Mutating an antibody Fv against fluoroacetyl-CoA thioesterase

The target was a bacterial fluoroacetyl-CoA thioesterase.

Target sequence: MSVTVGSKGRAACVVNDQNTAAAVGSGLLPVFATPQMIALMENAAVDATQASLEEGQGTVGTRLDVSHDAATPVGMQVWAEAEVTAVDGRKLTFAVTAYDETGPIGKGTHERFIIQNDKFLAKAQGKKKGN

Starting Fv, numbered sequentially along each chain: VH: EVKLLESGGGLVQPGGSQKLSCAASGFTFSRYYMSWVRQAPGKGLEWIGEISKDGSWTNYTPSLKDKFIISRDNAKNTLYLQMSKVRSEDTALYYCARSYASVMDYWGQGTTLTVSS VL: DIVMTQAAFSNPVTLGTSASISCRSSKSVQNNNGDNYLYWYLQKPGQSPQLLIYQASYRASGVPDRFSSSGSGTDFTLRISRVEAEDVGVYYCAQFMNMLYTFGGGTKLEIK

Here is the predicted structure of the unmutated complex.
Amino acid sequence: MSVTVGSKGRAACVVNDQNTAAAVGSGLLPVFATPQMIALMENAAVDATQASLEEGQGTVGTRLDVSHDAATPVGMQVWAEAEVTAVDGRKLTFAVTAYDETGPIGKGTHERFIIQNDKFLAKAQGKKKGN
Amino acid sequence: EVKLLESGGGLVQPGGSQKLSCAASGFTFSRYYMSWVRQAPGKGLEWIGEISKDGSWTNYTPSLKDKFIISRDNAKNTLYLQMSKVRSEDTALYYCARSYASVMDYWGQGTTLTVSS
Amino acid sequence: DIVMTQAAFSNPVTLGTSASISCRSSKSVQNNNGDNYLYWYLQKPGQSPQLLIYQASYRASGVPDRFSSSGSGTDFTLRISRVEAEDVGVYYCAQFMNMLYTFGGGTKLEIK
């Protein structure tokens, strides 16, 4: 395992008719949805760390403490940046920020855990009846 | 009006060092990532790398990682490319580009580096 | 690494007709949110590259609507309707997955 403090990642998308608050049900207006900004921040955090993991490993999100401070209309680009701020065994802590073409639109902290993909999925699937 | 002007090219001997500059104007330089791209004579585009808004991190094409150092001076609105131990295959037109949301939306005119054979 | 493949030449086109330029990636350039990190650039003769299309389907500011792009994952097409003399040049596709830009080899558009 070689994730280091200071590792960075990015993710970007365009606000469209599928990722607005109205479209995803998180609000009534056709502006970039808060859950979709959070998904973008998580994708940036994955981008910051995935190449440093062993084959068969991934990360799963466990905590988010973020603000969505400005609205972005359909047609604009948005992106998120993530930086690893702490590594504590399998626990990774990130600073996350989102932007649109005019500036910052949200920020906060995020936590993820390093996991073995197959074992983690199998454990989750084991909750089904008849396991 | 966004403008990017590269300079510092010219003739360099093999094994030498060179530093290219890119002067930026017409936009708030410190709000953008910047990239360097090169184009060898008669060839396609090759991305060299990028630098973050505040210069705190850089990212390079892996095969070029040990040859180039990208830096910036936001007080002077200037991007730099330091090259070491140049070889004939480093002969190219070197562009700087403004990067925005993973897009290189404005490019300079380029400066030519020629490494003598 | 992701390899971007383009044919070196398009079929020469008659002014006012349509042209299509293909780009294929060796791996998907679509992230897990469905966004395609695929870009198109035009380099006119003697000029620096200019952005045409970002995120596979969005036209850059000032690019005429006769330029359009489609595709997802690994296969992408740039279409130019009503080709004009100033459209001559080399068209590059590029991708930016995993913080690494990779350009295709470029496709030269020629007028008959």

All structures and binding outcomes here are computed predictions, and none was measured in an experiment.

1. Heavy-chain S56A removed a hydroxyl in CDR-H2 that had hydrogen bonded to target Lys8. The change seemed to do nothing to predicted binding. Ala56 had no consistent contact with the target, so the hydrogen bond was probably worth little, as is common when water can take a partner's place. The starting Fv remained the best design so far.

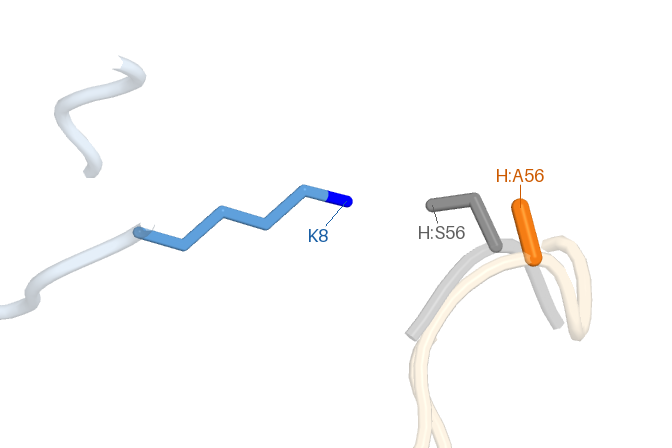
Heavy-chain S56A beside target Lys8, with the old side chain in gray, the new one in orange and the target in blue. Throughout, dashed lines are the polar contacts of just the one model drawn; the description keeps to bonds found in a majority of the models.

2. Light-chain D35I+Y58L put aliphatic side chains in place of Asp35 in CDR-L1, which lay against target Cys13, and Tyr58 in CDR-L2, which rested on target Val14. The pair was expected to lower affinity and was dropped. The complex could not be modelled reliably, leaving no contacts to explain the loss or assign it to either mutation.

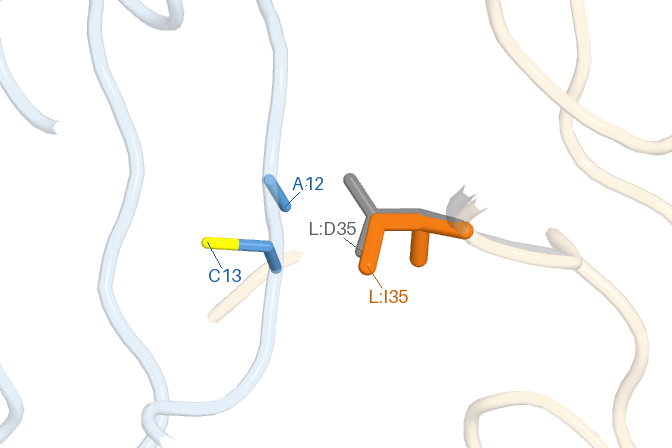
Light-chain D35I, overlaid on the earlier design's pose, with target Ala12 and Cys13.

3. Light-chain N33F placed an aromatic ring in CDR-L1, where Asn33 had only grazed the helical target residues Ala39, Leu40 and Asn43. The verdict on predicted binding was no real change, and the mutation was not kept. Phe33 leaned on target Asn43, but a ring against that polar side chain apparently added little.

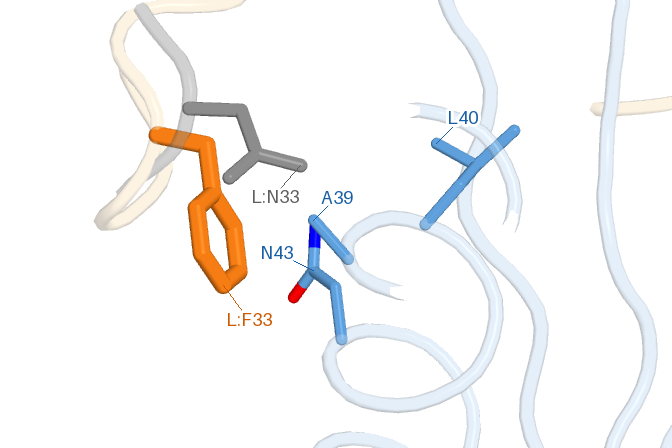
Light-chain N33F with target Ala39, Leu40 and Asn43.

4. Light-chain N33M replaced the same loosely engaged asparagine with a flexible, nonpolar side chain. The change seemed to help predicted binding, and this became the best design so far. Met33 settled against target Ala39 and Leu40. Methionine could probably bend to cover these hydrophobic residues in a way the rigid phenylalanine could not.

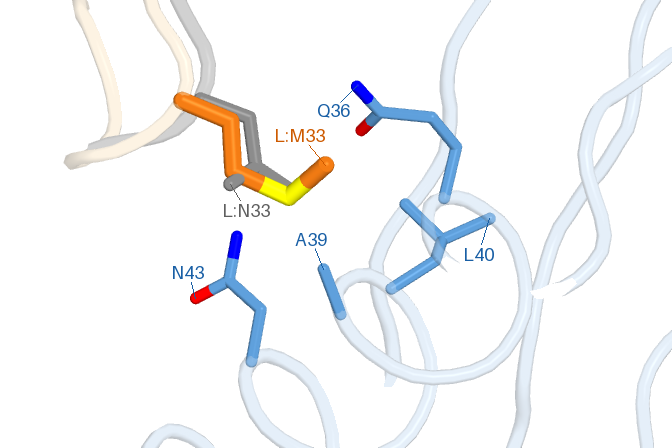
Light-chain N33M with target Gln36, Ala39, Leu40 and Asn43.

5. Light-chain Y58M+M99A changed both the tyrosine over target Val14 and a CDR-L3 methionine that lay along target Gly9 and Arg10. Together they were expected to weaken binding, and neither was retained. Met58 still covered Val14, but Ala99 only brushed target Asp47, and heavy-chain Tyr33 lost its hydrogen bond and packing with target Glu81. Shortening residue 99 may have left a gap, though losing the ring at 58 could also have mattered.

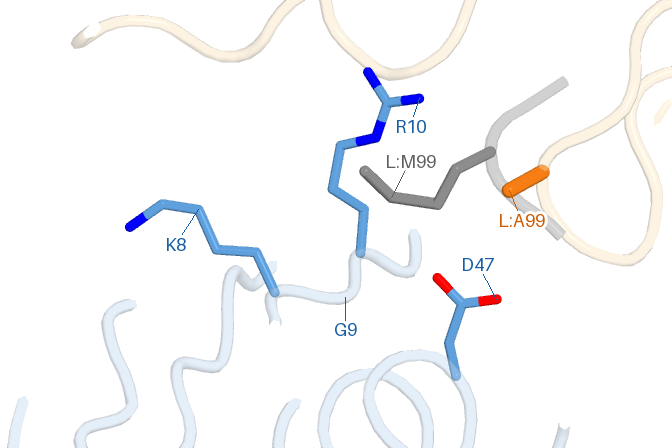
Light-chain M99A with target Lys8, Gly9, Arg10 and Asp47.

6. Heavy-chain Y100L altered CDR-H3, where Tyr100 touched target Gln77, Trp79 and Glu101 and hydrogen bonded to the Glu101 backbone. The computed verdict was a large improvement, making this the best design so far. Leu100 gave up the hydrogen bond but stayed against Trp79 and Glu101. Elsewhere, heavy-chain Tyr33 gained a hydrogen bond to target Trp79 while losing its packing on Glu81, light-chain Met33 reached target Asn43, and light-chain Asn98 bonded to target Asp47. The smaller leucine may have let both chains sit more comfortably on the target.

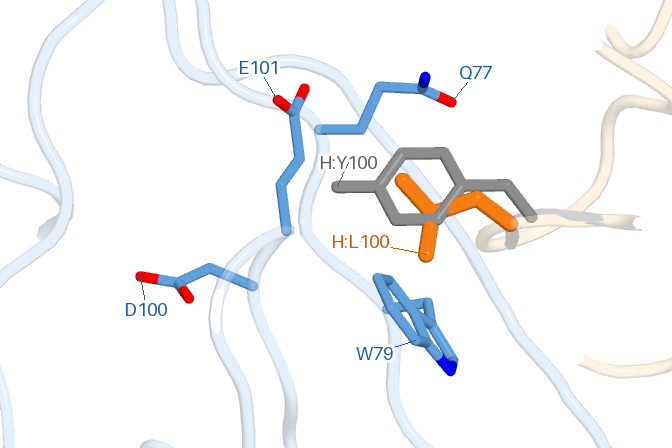
Heavy-chain Y100L with target Gln77, Trp79, Asp100 and Glu101.

7. Light-chain Y58D exchanged the ring on target Val14 for a short, negatively charged side chain. The change seemed to hurt predicted binding badly and was discarded. Asp58 hardly reached Val14, and the newly gained hydrogen bonds to target Trp79 and Asp47 disappeared. The likely cause was lost hydrophobic cover, since a carboxylate prefers water to the methyl groups of a valine.

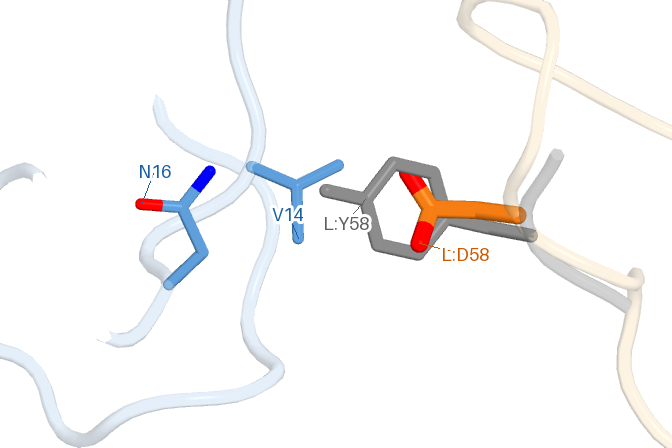
Light-chain Y58D with target Val14 and Asn16.

8. This design combined heavy-chain Y33R + light-chain M33W. The CDR-H1 tyrosine had rested on target Arg10 and Trp79 and hydrogen bonded to Trp79 and Glu81, while the methionine covered target Ala39, Leu40 and Asn43. The combination was expected to lower affinity sharply and was set aside. No dependable binding arrangement emerged. An arginine near target Arg10 might have been repelled, or tryptophan might have crowded the helix, but neither mutation was tested alone.

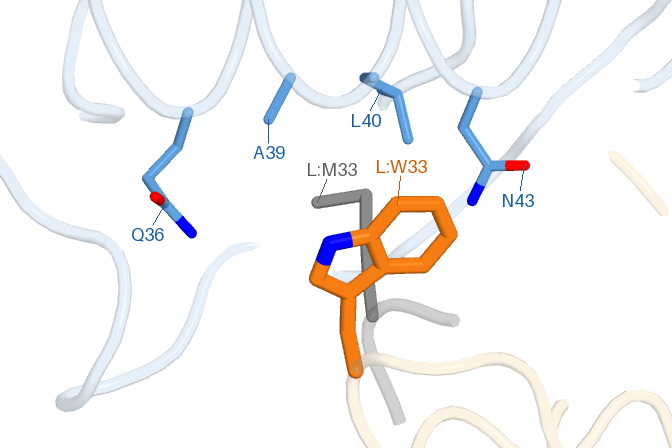
Light-chain M33W, overlaid on the earlier design's pose, with target Gln36, Ala39, Leu40 and Asn43.

9. Heavy-chain R31K + light-chain D35Y changed a CDR-H1 arginine that hydrogen bonded to the backbone of target Thr102, along with the aspartate against target Cys13. The verdict on predicted binding was an improvement, and both mutations joined the best design so far. Lys31 preserved the backbone bond, while Tyr35 stayed on Cys13 and added a hydrogen bond to target Asn19. Tyrosine plausibly suited the spot by offering a ring to the nonpolar cysteine and a hydroxyl to the amide, although its contribution could not be separated from the lysine's.

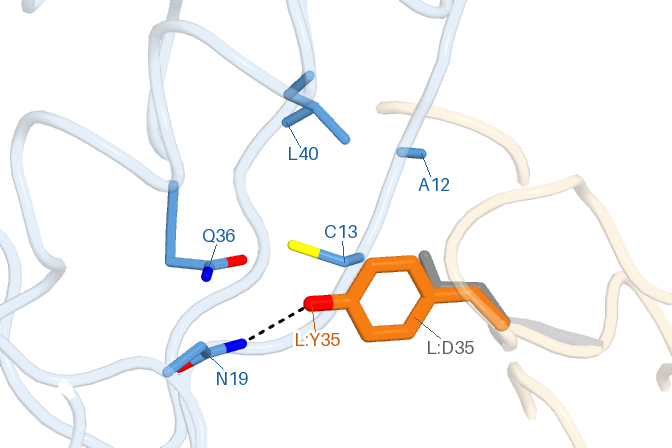
Light-chain D35Y with target Ala12, Cys13, Asn19, Gln36 and Leu40.

10. Light-chain Y58H put a smaller ring in place of Tyr58, which by now hydrogen bonded to target Asn16 as well as covering Val14. The change seemed to make little difference to modelled binding, so tyrosine stayed. His58 held on to Val14 without the bond to Asn16, suggesting that the ring mattered more than the hydroxyl.

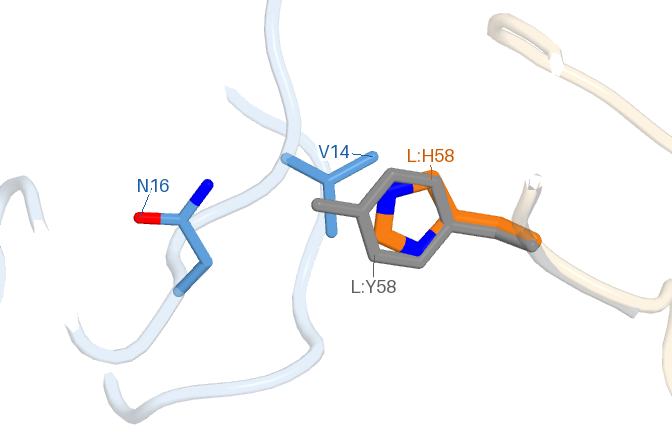
Light-chain Y58H with target Val14 and Asn16.

11. Heavy-chain A101T enlarged a CDR-H3 alanine that nestled against target Gln77 and Trp79 and used its backbone to hydrogen bond to target Arg10. The mutation was expected to reduce affinity and was not carried forward. Thr101 kept the Arg10 bond and the Trp79 contact but no longer packed against Gln77. Heavy-chain Tyr33 lost its hold on Trp79, and light-chain Gln55 lost a hydrogen bond to the backbone of target Ala12. The branched threonine was probably too bulky here and displaced its neighbors.

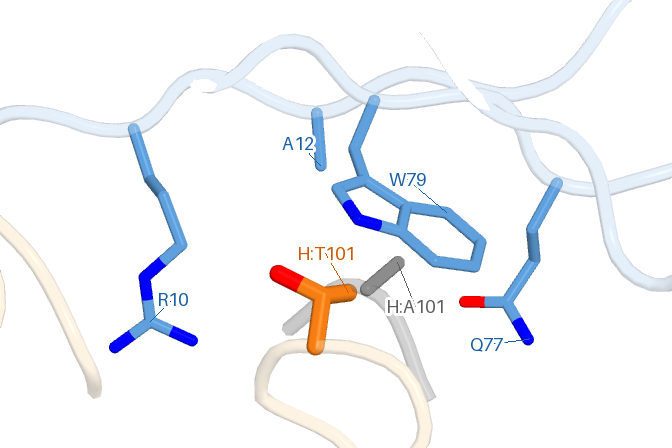
Heavy-chain A101T with target Arg10, Ala12, Gln77 and Trp79.

12. Light-chain Y58W put a larger ring where tyrosine met target Val14 and Asn16. The computed verdict was that binding held steady, and the best design so far was unchanged. Trp58 spanned target Val14 and Gly75 but made no bond to Asn16. Light-chain Asn32 gained a hydrogen bond to target Asn43, while heavy-chain Tyr33 lost its packing against target Trp79. These shifts may have cancelled out at a position that seemed to accept rings of different sizes.

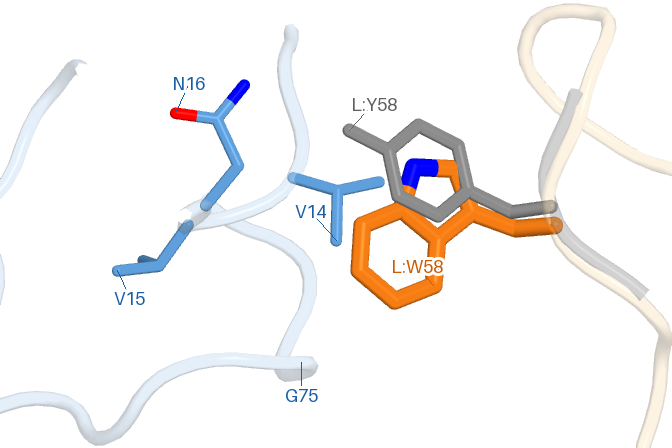
Light-chain Y58W with target Val14, Val15, Asn16 and Gly75.

13. Light-chain Y58K replaced that same tyrosine, beside target Val14 and Asn16, with a flexible, positively charged side chain. The change seemed to hurt predicted binding and was dropped. Lys58 still lay on Val14, without the Asn16 bond. Heavy-chain Lys53 lost its salt bridge to target Glu81, and the hydrogen bonds from heavy-chain Ala101 to target Arg10 and from light-chain Tyr35 to target Asn19 also broke. New contacts with target Ala12, Cys13 and Glu81 apparently did not compensate. A flat, neutral ring may have steadied the interface better than a charged chain.

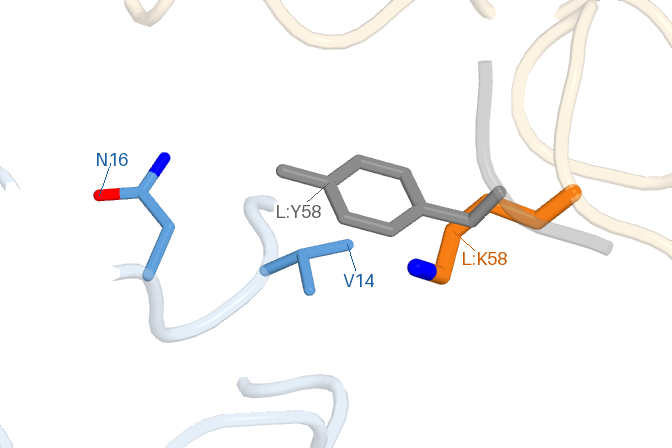
Light-chain Y58K with target Val14 and Asn16.

14. Heavy-chain L100Y + light-chain M33N restored two starting residues, removing the leucine on target Trp79 and Glu101 and the methionine on target Ala39, Leu40 and Asn43. The double reversal was expected to weaken binding greatly and was rejected. Its placement on the target was too uncertain to read contacts from. The result agreed with the earlier gains from leucine and methionine individually, without showing which reversal cost more.

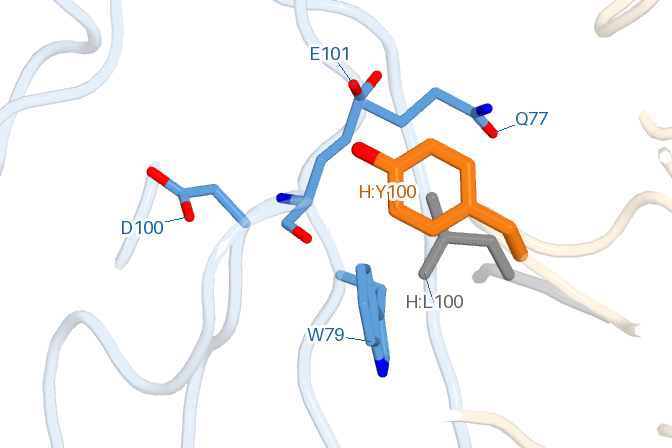
Heavy-chain L100Y, overlaid on the earlier design's pose, with target Gln77, Trp79, Asp100 and Glu101.

15. Heavy-chain K53L + light-chain Y35H changed a CDR-H2 lysine that formed a salt bridge with target Glu81 and leaned on target Tyr99, plus the tyrosine that met target Cys13 and Asn19. The verdict on predicted binding was about even, so neither was adopted. Leu53 only skimmed Glu81 and Tyr99, and His35 kept the Cys13 contact without bonding to Asn19. Heavy-chain Tyr33 gained packing against target Glu81, as did light-chain Met99 against target Lys8. Either the lost polar contacts were worth little or the new packing offset them.

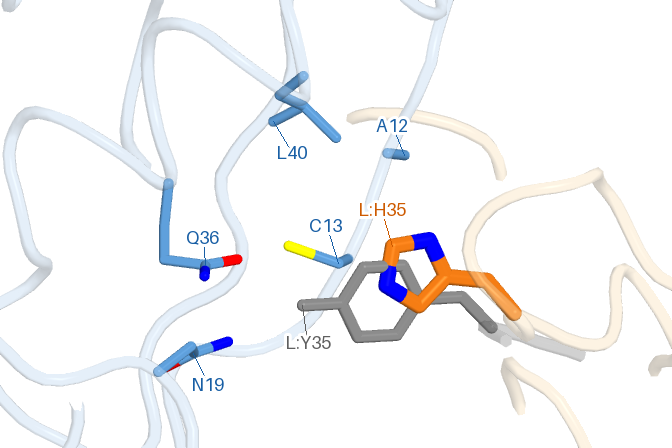
Light-chain Y35H with target Ala12, Cys13, Asn19, Gln36 and Leu40.

The best design overall was design 9, carrying heavy-chain R31K+Y100L and light-chain N33M+D35Y. It was predicted to bind far better than the starting Fv, and its interface was modelled with confidence.

Final sequence: VH: EVKLLESGGGLVQPGGSQKLSCAASGFTFSKYYMSWVRQAPGKGLEWIGEISKDGSWTNYTPSLKDKFIISRDNAKNTLYLQMSKVRSEDTALYYCARSLASVMDYWGQGTTLTVSS VL: DIVMTQAAFSNPVTLGTSASISCRSSKSVQNNMGYNYLYWYLQKPGQSPQLLIYQASYRASGVPDRFSSSGSGTDFTLRISRVEAEDVGVYYCAQFMNMLYTFGGGTKLEIK

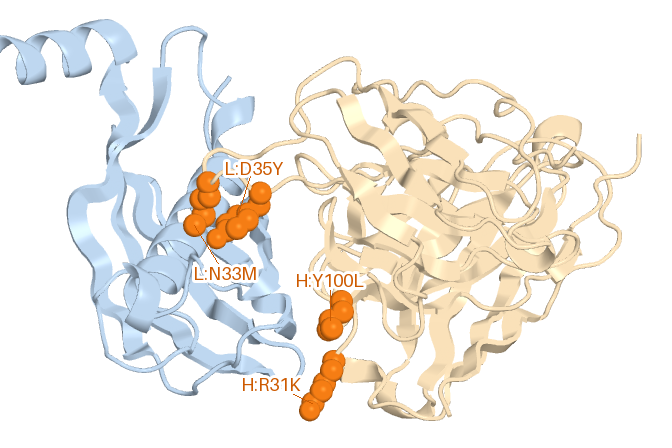
The whole final complex, with the target in pale blue, the binder in pale orange and the side chains that differ from the start as orange spheres.

Taken together, the predictions favored nonpolar side chains sized to fit the target. Against the strand bearing target Gln77 and Trp79, they preferred leucine to tyrosine at heavy-chain 100 and alanine to threonine at heavy-chain 101. On the helix bearing target Ala39 and Leu40, they preferred a flexible methionine at light-chain 33. Over target Val14, they favored an aromatic ring at light-chain 58, whether tyrosine, histidine or tryptophan. Tyrosine at light-chain 35, beside target Cys13, was favored in company with lysine at heavy-chain 31.

Around those positions in the final model, heavy-chain Tyr33 linked target Arg10, Trp79 and Glu81. Arg10 also formed a salt bridge with heavy-chain Glu50 and lay against light-chain Phe96 and Met99. None of these binder residues was mutated alone, so the case for keeping them rested mainly on their contacts.

The predictions argued against a charge of either sign at light-chain 58, a branched side chain like threonine at heavy-chain 101, and giving up the leucine and methionine at heavy-chain 100 and light-chain 33. They were more forgiving of lost polar contacts at heavy-chain 53 and 56, suggesting that on this surface a good fit counted for more than preserving every hydrogen bond or salt bridge.